# Nanobody mutations at the interface with a bacterial CRM domain-containing protein

Target, a bacterial CRM domain-containing protein: MMINSKQRAYLRALANPYEPIIQVGKGSLTPAVKASVSEALEARELIKIRVLKNNDQDVKELASALAASVSADLVQTMGRNFILYRPNSEKPVIELPK

Starting nanobody: QVQLVESGGALVQPGGSLRLSCAASGFTSGIDTARWYRQAPGKEREWVAAITGPGGLTTYEDSVKGRFTISRDDARNTVYLQMNSLKPEDTAVYYCAAAEFIRVDDGGVLKRKKHWGQGTQVTVSS

Here is the predicted structure of the unmutated complex.
């Protein structure tokens, strides 16, 4: 599950216009939030997540922890948003460049 | 009550075309990623095509590339499969599967529901 720099750039460009599907507030990485992220990744493969202002954790640390817990790649952090990638377990739709 | 209903299946001659529709009703947030599958008599269900929610990216099983096109109309909550250059081996019951997300609180918790249609029969024969 490690993407190279070319693949990372491709995924960043693809996700740039996305709206956040999940917003993480106080309580941070509960089992329910992790399950939601995993289900979103299984459906979309590439998702944007927003960390709400009422969450005072460091965004990069939270993003890294969440990515690890759901076995996803952290594609980018930008302000209070971050992007995760995990291909669908049955049949991936996003085709990464070589 | 959430439903996916396939339609458009018919008997056609080889070389013909059909457009299948998969209409969603009762979806709160609209159709997310959707897929078409098919099952021929005596065979396992096989994946045919997929389209993502954001960006509308598509992918196809090798035997249908260039002949089939998956598309979506979010205003009508409908997914389509345009099938051209049909062959006898395309004969099958075609199924639509689609997911939706339901927000269960004001932020971080979603419930994913995946739904299947009941199928529509496509028969390609002289």
């Amino acid at each position: 599950m490690m993407i190279n720099s070319k693949q990372r750039a491709y995924l960043r460009a693809l996700a740039n216009p996305y709206e956040p599907i999940i917003q993480v507030g106080k309580g941070s990485l509960t089992p329910a939030v992790k399950a939601s992220v995993s289900e979103a990744l299984e459906a979309r493969e590439l998702i944007k997540i927003r960390v709400l202002k009422n969450n005072d954790q460091d965004v990069k640390e939270l993003a890294s922890a969440l990515a690890a817990s759901v076995s996803a790649d952290l594609v980018q952090t930008m302000g209070r948003n971050f992007i995760l990638y995990r291909p669908n377990s049955e049949k991936p739709v996003i085709e990464l460049p070589k | 009550q959430v439903q996916l209903v396939e339609s458009g299946g018919a008997l056609v001659q080889p070389g013909g075309s059909l457009r299948l529709s998969c209409a969603a009703s009762g979806f709160t947030s609209g159709i997310d990623t959707a897929r078409w599958y098919r099952q021929a008599p005596g065979k396992e269900r096989e994946w045919v095509a997929a389209i993502t929610g954001p960006g509308g990216l598509t992918t196809y099983e090798d035997s249908v590339k260039g002949r089939f096109t998956i598309s979506r109309d979010d205003a009508r909550n409908t997914v389509y499969l345009q099938m051209n250059s049909l062959k006898p081996e395309d004969t099958a019951v075609y199924y639509c599967a689609a997911a939706e997300f339901i927000r269960v609180d004001d932020g971080g918790v979603l419930k994913r529901k995946k739904h299947w249609g009941q199928g529509t029969q496509v028969t390609v024969s002289s």

The target site comprises helical residues (Tyr10, Leu14 and a patch from Glu39 to Arg44), a loop leading from Tyr18 through Ile21 into a strand at Gln23, and a C-terminal loop from Asn88 to Glu95. Every structure and binding outcome here is computed rather than measured.

Each mutant is built from, and compared with, the best design so far, called the reference. Residues belong to the nanobody unless labelled as the target's, and numbering is sequential along each chain.

## CDR3 and its neighbouring loops

Val109 to Asn, in CDR3, is predicted to bind more loosely than the starting reference. Neither design settles into a reliable pose, so contacts cannot explain the difference.

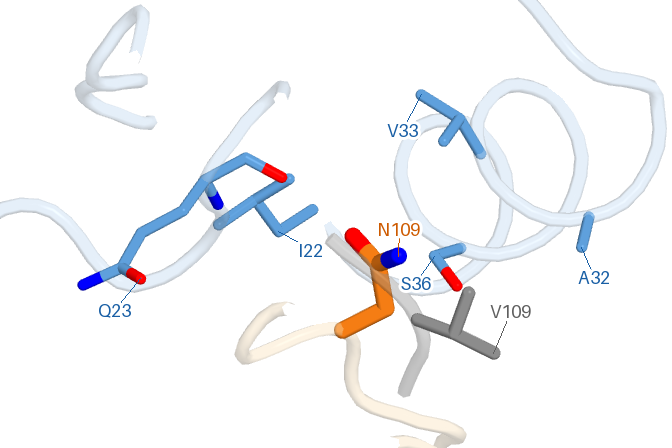
Val109 to Asn, with the old side chain gray, the new one orange, and target residues including Ile22, Gln23 and Ser36 blue. In every panel, a dashed line is a polar contact in that particular model; the text counts only contacts that most of the models share.

The mutant combining Pro54 to Leu, Gly107 to Asn and Arg112 to Pro is predicted to bind more tightly and becomes the reference. A defined pose appears: Leu54 in CDR2 rests on target Pro17 and Tyr18, while in CDR3 Pro112 lies against target Glu39, Ala40 and Ala43, and Asn107 grazes target Gln23. The nonpolar packing plausibly helps, but no mutation can be credited alone.

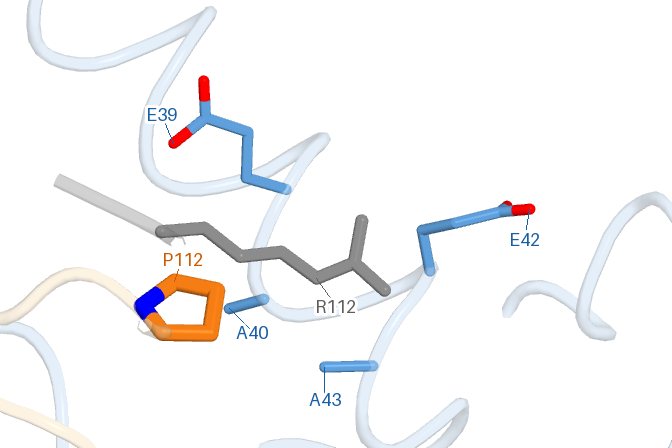
Arg112 to Pro, with target Glu39, Ala40, Glu42 and Ala43.

If Arg35 to Tyr and Leu110 to Phe are introduced, predicted binding is greatly impaired. In the reference, Arg35 in CDR1 hydrogen-bonds to the backbone of target Lys91, and Leu110 in CDR3 leans on target Ile21. The mutant has no dependable pose, and either ring could be responsible.

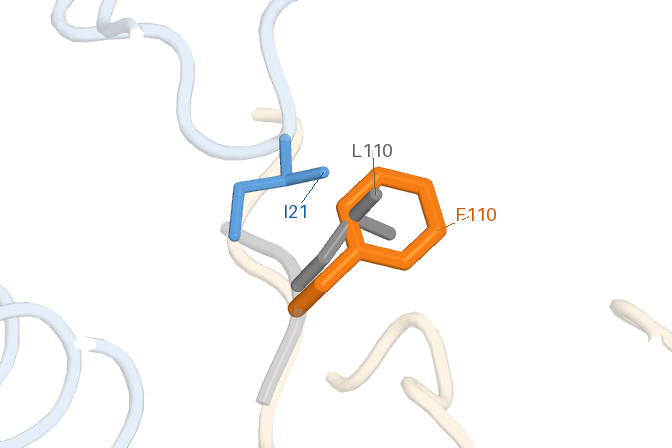
Leu110 to Phe, beside target Ile21.

Thr52 to Ser with Leu110 to Lys is computed to be about level with the reference, which is kept. The smaller Ser52 in CDR2 gives up most of the packing on target Val93. Lys110 trades packing on target Ile21 for a hydrogen bond between their backbones, and Arg35 gains a salt bridge to target Glu45. These gains and losses may cancel.

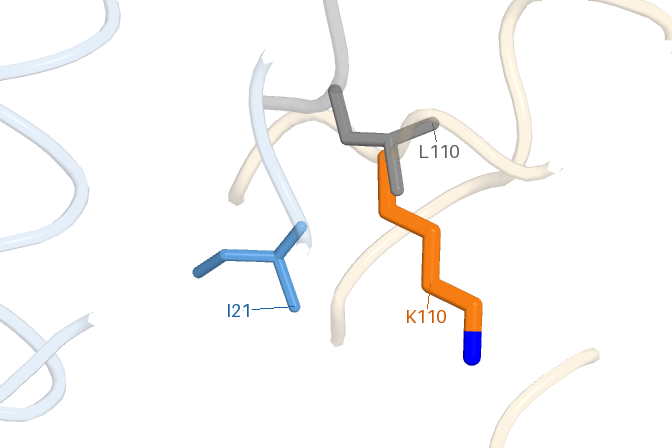
Leu110 to Lys, beside target Ile21.

The Phe101 to Leu mutant is predicted to bind far less tightly. The CDR3 phenyl ring sits among target Ile21, Ala40 and Arg44, and with leucine no reliable pose remains. Hydrophobicity alone seems insufficient here, suggesting that the ring's size and flat shape matter.

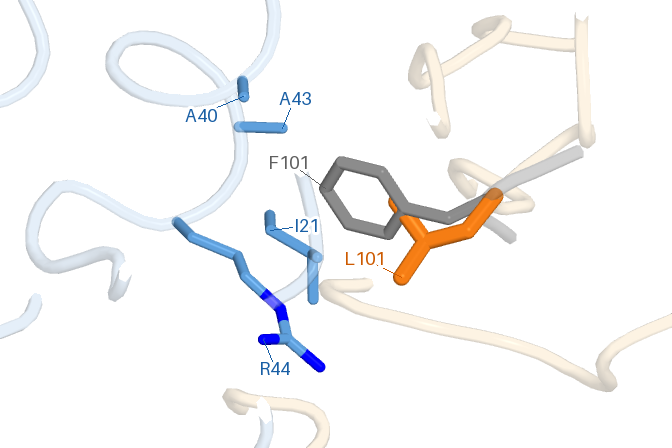
Phe101 to Leu, with target Ile21, Ala40, Ala43 and Arg44.

With Pro112 to Leu, the prediction is essentially no change, and proline stays. Proline spans target Glu39, Ala40 and Ala43, whereas leucine contacts only the glutamate, adding a backbone hydrogen bond to it. Elsewhere, Asp32 packs against target Arg44, Val109 meets target Ala32, and Gly108 pairs backbones with target Gln23. These gains may be offset as Ala50 leaves target Val93 and Phe101 leaves target Arg44.

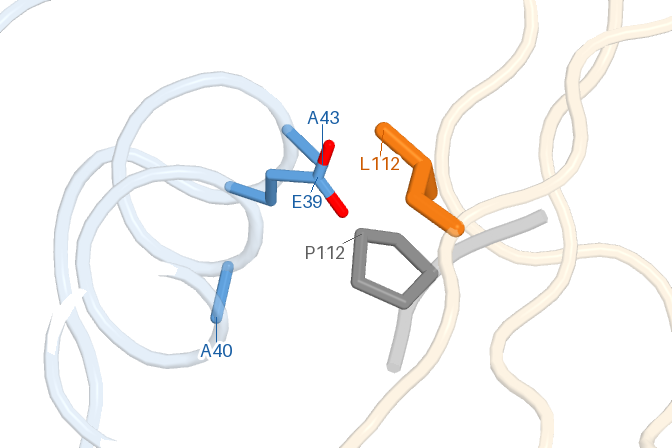
Pro112 to Leu, with target Glu39, Ala40 and Ala43.

## CDR2 and the target's C-terminal loop

Leu57 to Arg is expected to bind more loosely than the reference. Leucine nestles against target Leu14 and Ile94, while the mutant cannot be placed with confidence. A charged side chain is probably a poor match for this aliphatic patch.

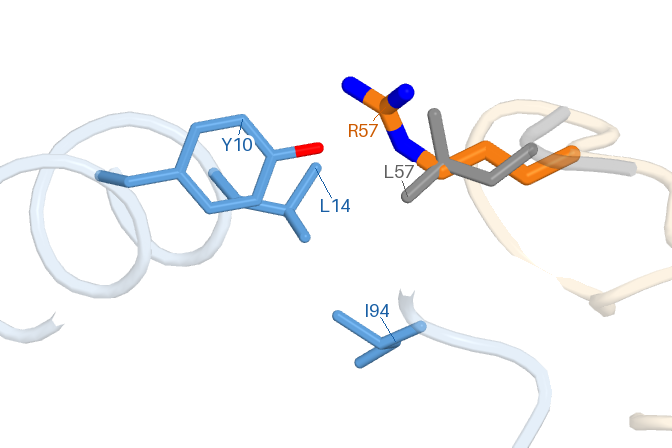
Leu57 to Arg, with target Tyr10, Leu14 and Ile94.

The Thr59 to Leu mutant is modelled as binding less tightly. Threonine touches target Val93 and hydrogen-bonds to target Glu95. Leucine packs against both and reaches target Lys91, but lacks a hydroxyl, so the wider contact apparently does not replace what a small polar residue supplies.

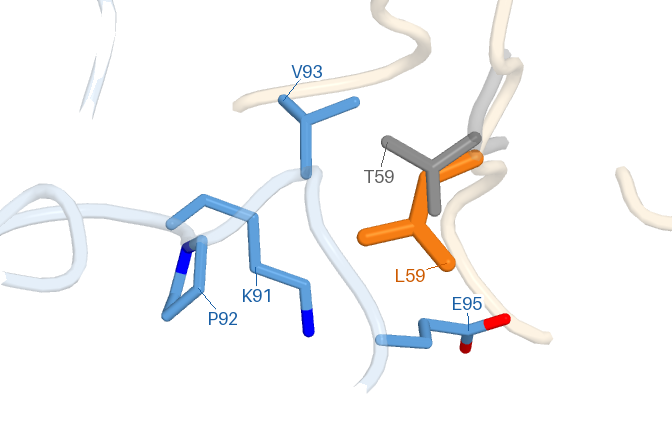
Thr59 to Leu, with target Lys91, Pro92, Val93 and Glu95.

## Contacts across the three CDRs

If Arg35 to Leu, Phe101 to Tyr and Gly108 to His are combined, the computed result is a large impairment, with no settled pose. Leucine cannot reproduce arginine's bond to the target Lys91 backbone, tyrosine brings a hydroxyl toward target Ile21 and Ala40, and histidine adds bulk where glycine skims target Gln23. Any of these could contribute.

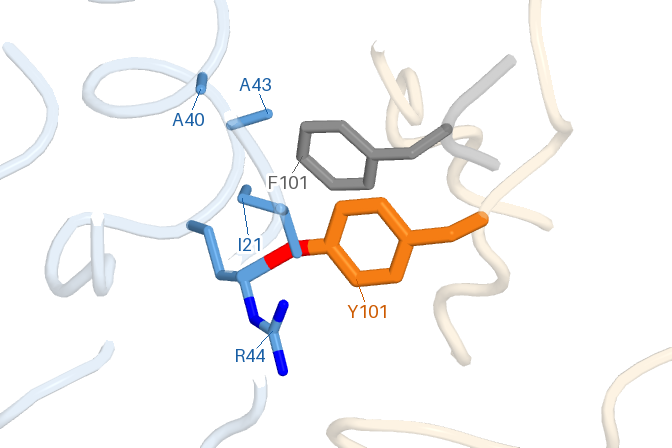
Phe101 to Tyr, with target Ile21, Ala40, Ala43 and Arg44.

Arg35 to Ala, Leu57 to Phe and Pro112 to Asn together give much looser predicted binding. The original residues engage target Lys91, the target Leu14 patch and the helix around target Ala40, respectively. With separate regions altered at once, the loss of a reliable pose has no single identifiable cause.

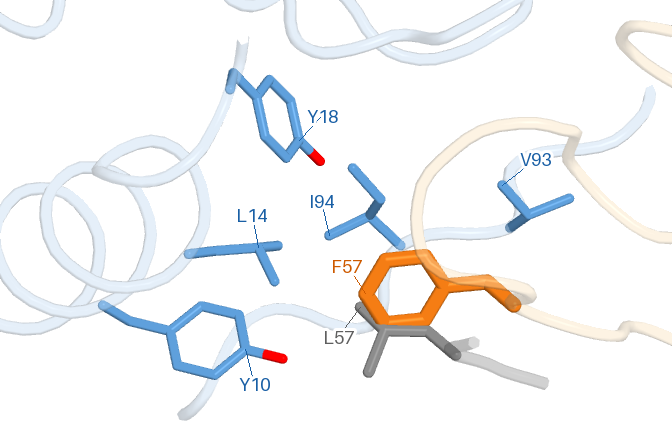
Leu57 to Phe, with target Leu14, Tyr18 and Ile94.

The Thr33 to Met mutant is predicted to bind about as tightly as the reference and is not retained. This CDR1 threonine hydrogen-bonds to the backbone of target Ala43, whereas methionine lies against target Arg44 and Val93. Flexible nonpolar packing appears to compensate for the bond.

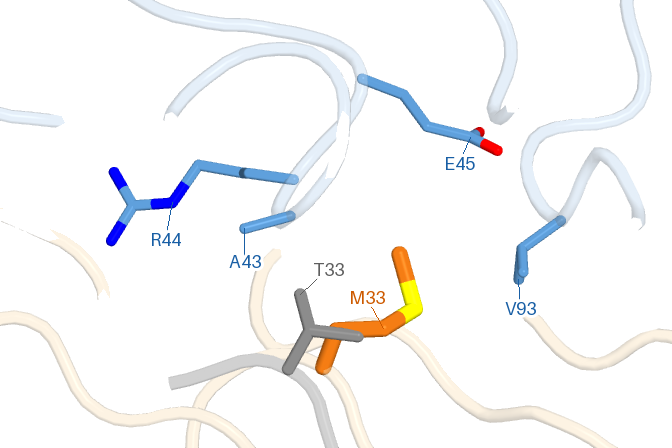
Thr33 to Met, with target Ala43, Arg44, Glu45 and Val93.

When Ala50 to Met accompanies Leu57 to Met, modelled binding falls sharply and the pose becomes uncertain. In the reference CDR2, Ala50 meets target Val93 and Leu57 meets target Leu14 and Ile94. Both replacements are nonpolar, so crowding or a poorer fit in shape is the likelier cause.

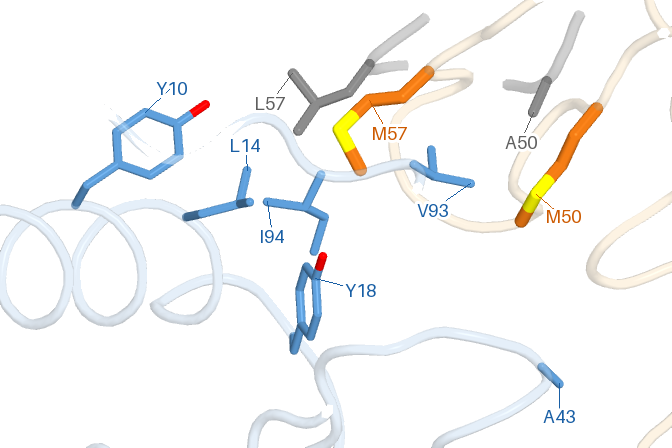
Leu57 to Met and Ala50 to Met, with target Leu14, Val93 and Ile94.

Thr33 to Trp with Thr59 to His is computed to bind far more loosely, without a trustworthy pose. The threonines hydrogen-bond to the target Ala43 backbone and target Glu95, respectively. Position 33 accepts methionine, but a rigid ring may be harder to accommodate there or at position 59.

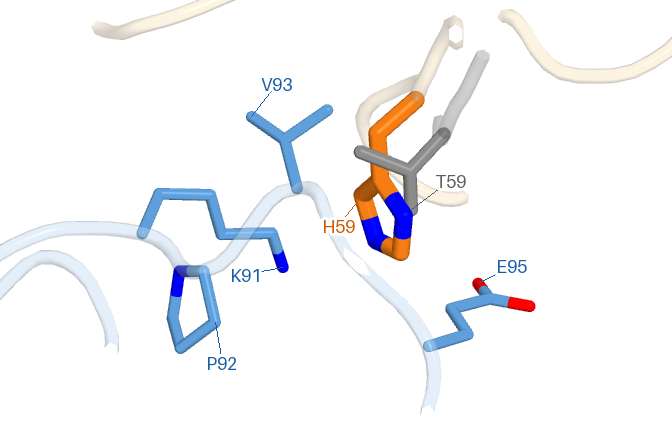
Thr59 to His, with target Lys91, Pro92, Val93 and Glu95.

The mutant carrying Leu57 to Ile, Leu110 to Phe and Lys111 to Asp is expected to bind much less tightly, and its placement is unresolved. It reshapes the side chains facing target Leu14, Ile94 and Ile21, and reverses a charge that lightly touches target Ser36 and Glu39. Repulsion from that glutamate is plausible but is not tested separately.

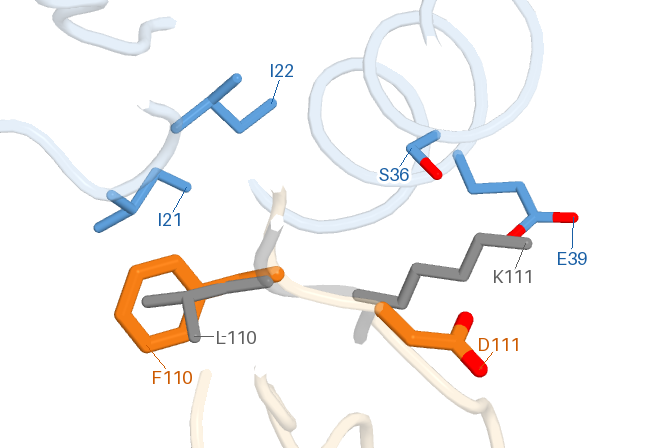
Leu110 to Phe and Lys111 to Asp, with target Ile21, Ile22, Ser36 and Glu39.

If Arg35 to Tyr, Ala50 to Trp and Phe101 to Ile are introduced, the prediction is severe impairment, with no clear pose. The arginine bonded to target Lys91 and the ring against target Ile21 are both removed, while a bulky indole replaces the methyl beside target Val93. Each is a possible liability.

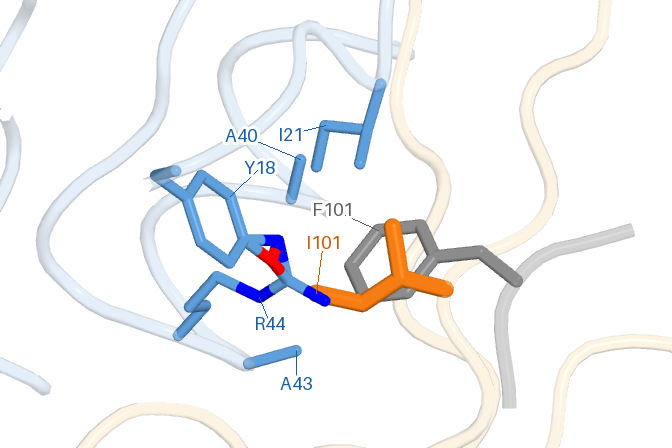
Phe101 to Ile, laid onto the reference pose, with target Tyr18, Ile21, Ala40, Ala43 and Arg44.

## Around target Tyr18 and Gln23

Asp32 to Tyr, Ala50 to Val and Leu54 to Tyr give far looser modelled binding and no dependable pose. The CDR1 aspartate's salt bridge to target Arg44 is no longer possible, and larger side chains replace those facing target Val93, Pro17 and Tyr18. Lost charge pairing and crowding may both contribute.

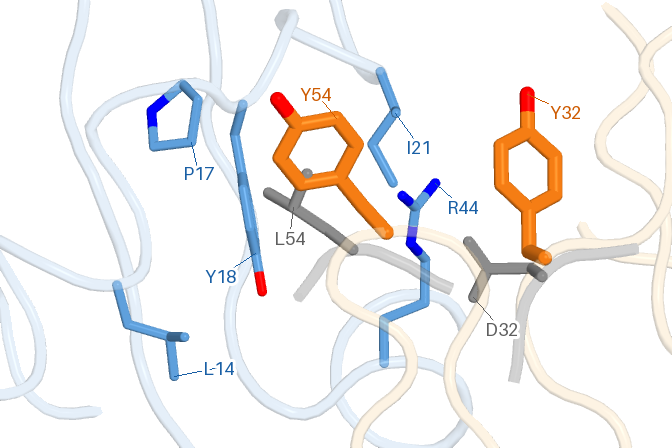
Leu54 to Tyr and Asp32 to Tyr, with target Pro17, Tyr18 and Arg44.

The mutant with Thr52 to Gly, Leu54 to Ile and Gly108 to Tyr is predicted to bind less tightly. Tyr108 makes fuller contact with target Gln23, while Ile54 keeps target Tyr18 but loses target Pro17. Gly52 scarcely reaches target Val93, and Ala50 loses it too, so reduced cover of that valine may explain the decline.

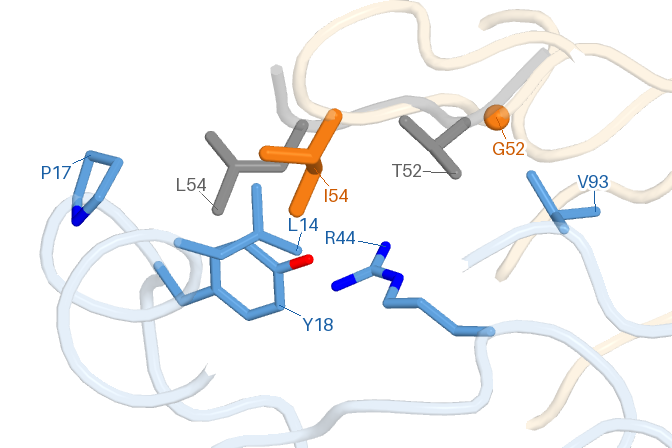
Leu54 to Ile and Thr52 to Gly, with target Pro17, Tyr18 and Val93.

When Leu54 to Ile is paired with Ala99 to Tyr, predicted binding improves, and both mutations enter the reference. Ile54 again touches target Tyr18 without target Pro17. In CDR3, Ala99 has no steady partner, whereas tyrosine reaches target Ala43. This added packing is a plausible source of the gain, although neither mutation is tested alone.

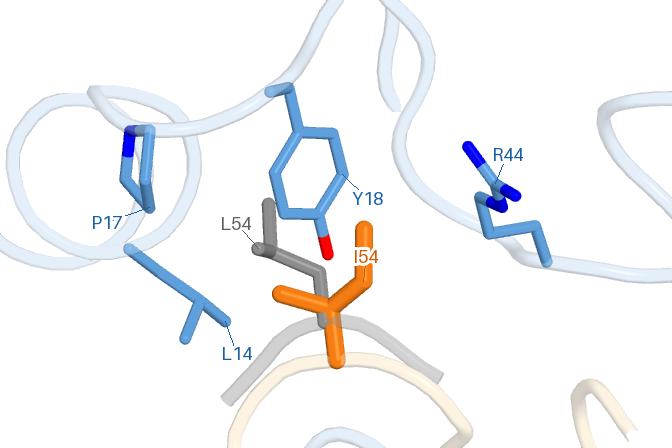
Leu54 to Ile, with target Leu14, Pro17, Tyr18 and Arg44.

Val109 to Asn, made on this reference, is predicted to bind far more tightly and is retained. Valine only brushes target Ile21 and Gln23, while asparagine packs against that glutamine and hydrogen-bonds to its backbone. The same mutation is unfavorable in the starting design, which suggests that the amide helps only once other contacts position CDR3 beside the strand.

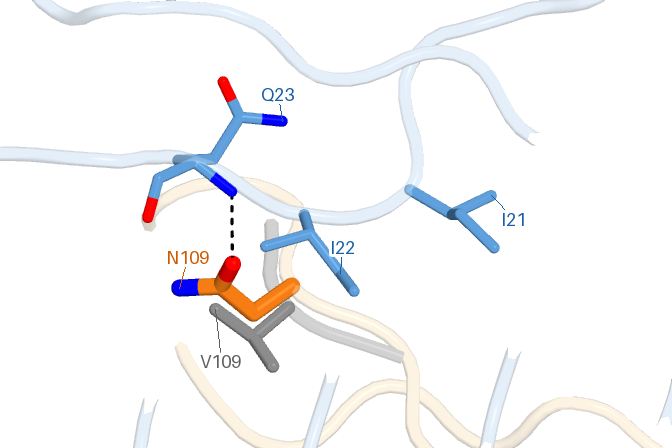
Val109 to Asn, with target Ile21, Ile22 and Gln23.

## The interface as a whole

The best design differs from the start by Pro54 to Ile, Ala99 to Tyr, Gly107 to Asn, Val109 to Asn and Arg112 to Pro. Its interface is confidently modelled, and its predicted binding is far stronger than the start's.

Final nanobody: QVQLVESGGALVQPGGSLRLSCAASGFTSGIDTARWYRQAPGKEREWVAAITGIGGLTTYEDSVKGRFTISRDDARNTVYLQMNSLKPEDTAVYYCAAYEFIRVDDNGNLKPKKHWGQGTQVTVSS

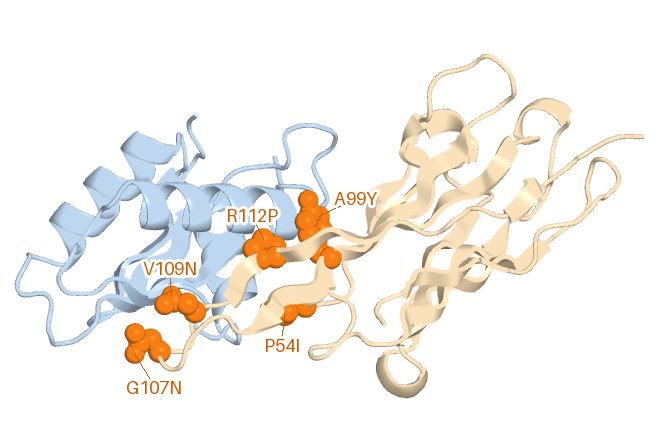
The final complex, with the target pale blue, the nanobody pale orange and side chains that differ from the start as orange spheres.

Against the target helix from Glu39 to Arg44, the predictions favor Phe101, flanked by Tyr99 and a nonpolar proline or leucine at position 112. Complementary charges border this packing: Asp32 pairs with target Arg44, and Lys111 with target Glu39. The target backbone takes hydrogen bonds from Asn109 (target Gln23), the Leu110 main chain (target Ile21), Thr33 (target Ala43) and Arg35 (target Lys91).

In CDR2, the models favor small residues around target Val93, namely Ala50, Thr52 and Thr59, with aliphatic Leu57 on target Leu14 and Ile54 on target Tyr18. Framework Tyr37 and Trp47, never varied, engage target Glu90 and Lys91.

The predictions argue most directly against leucine at position 101 or 59 and arginine at position 57. Replacing Arg35, enlarging Ala50 or placing phenylalanine at position 110 also looks unfavorable, though only combined mutants support this. Asparagine at position 109 is favored when the surrounding interface is already in place.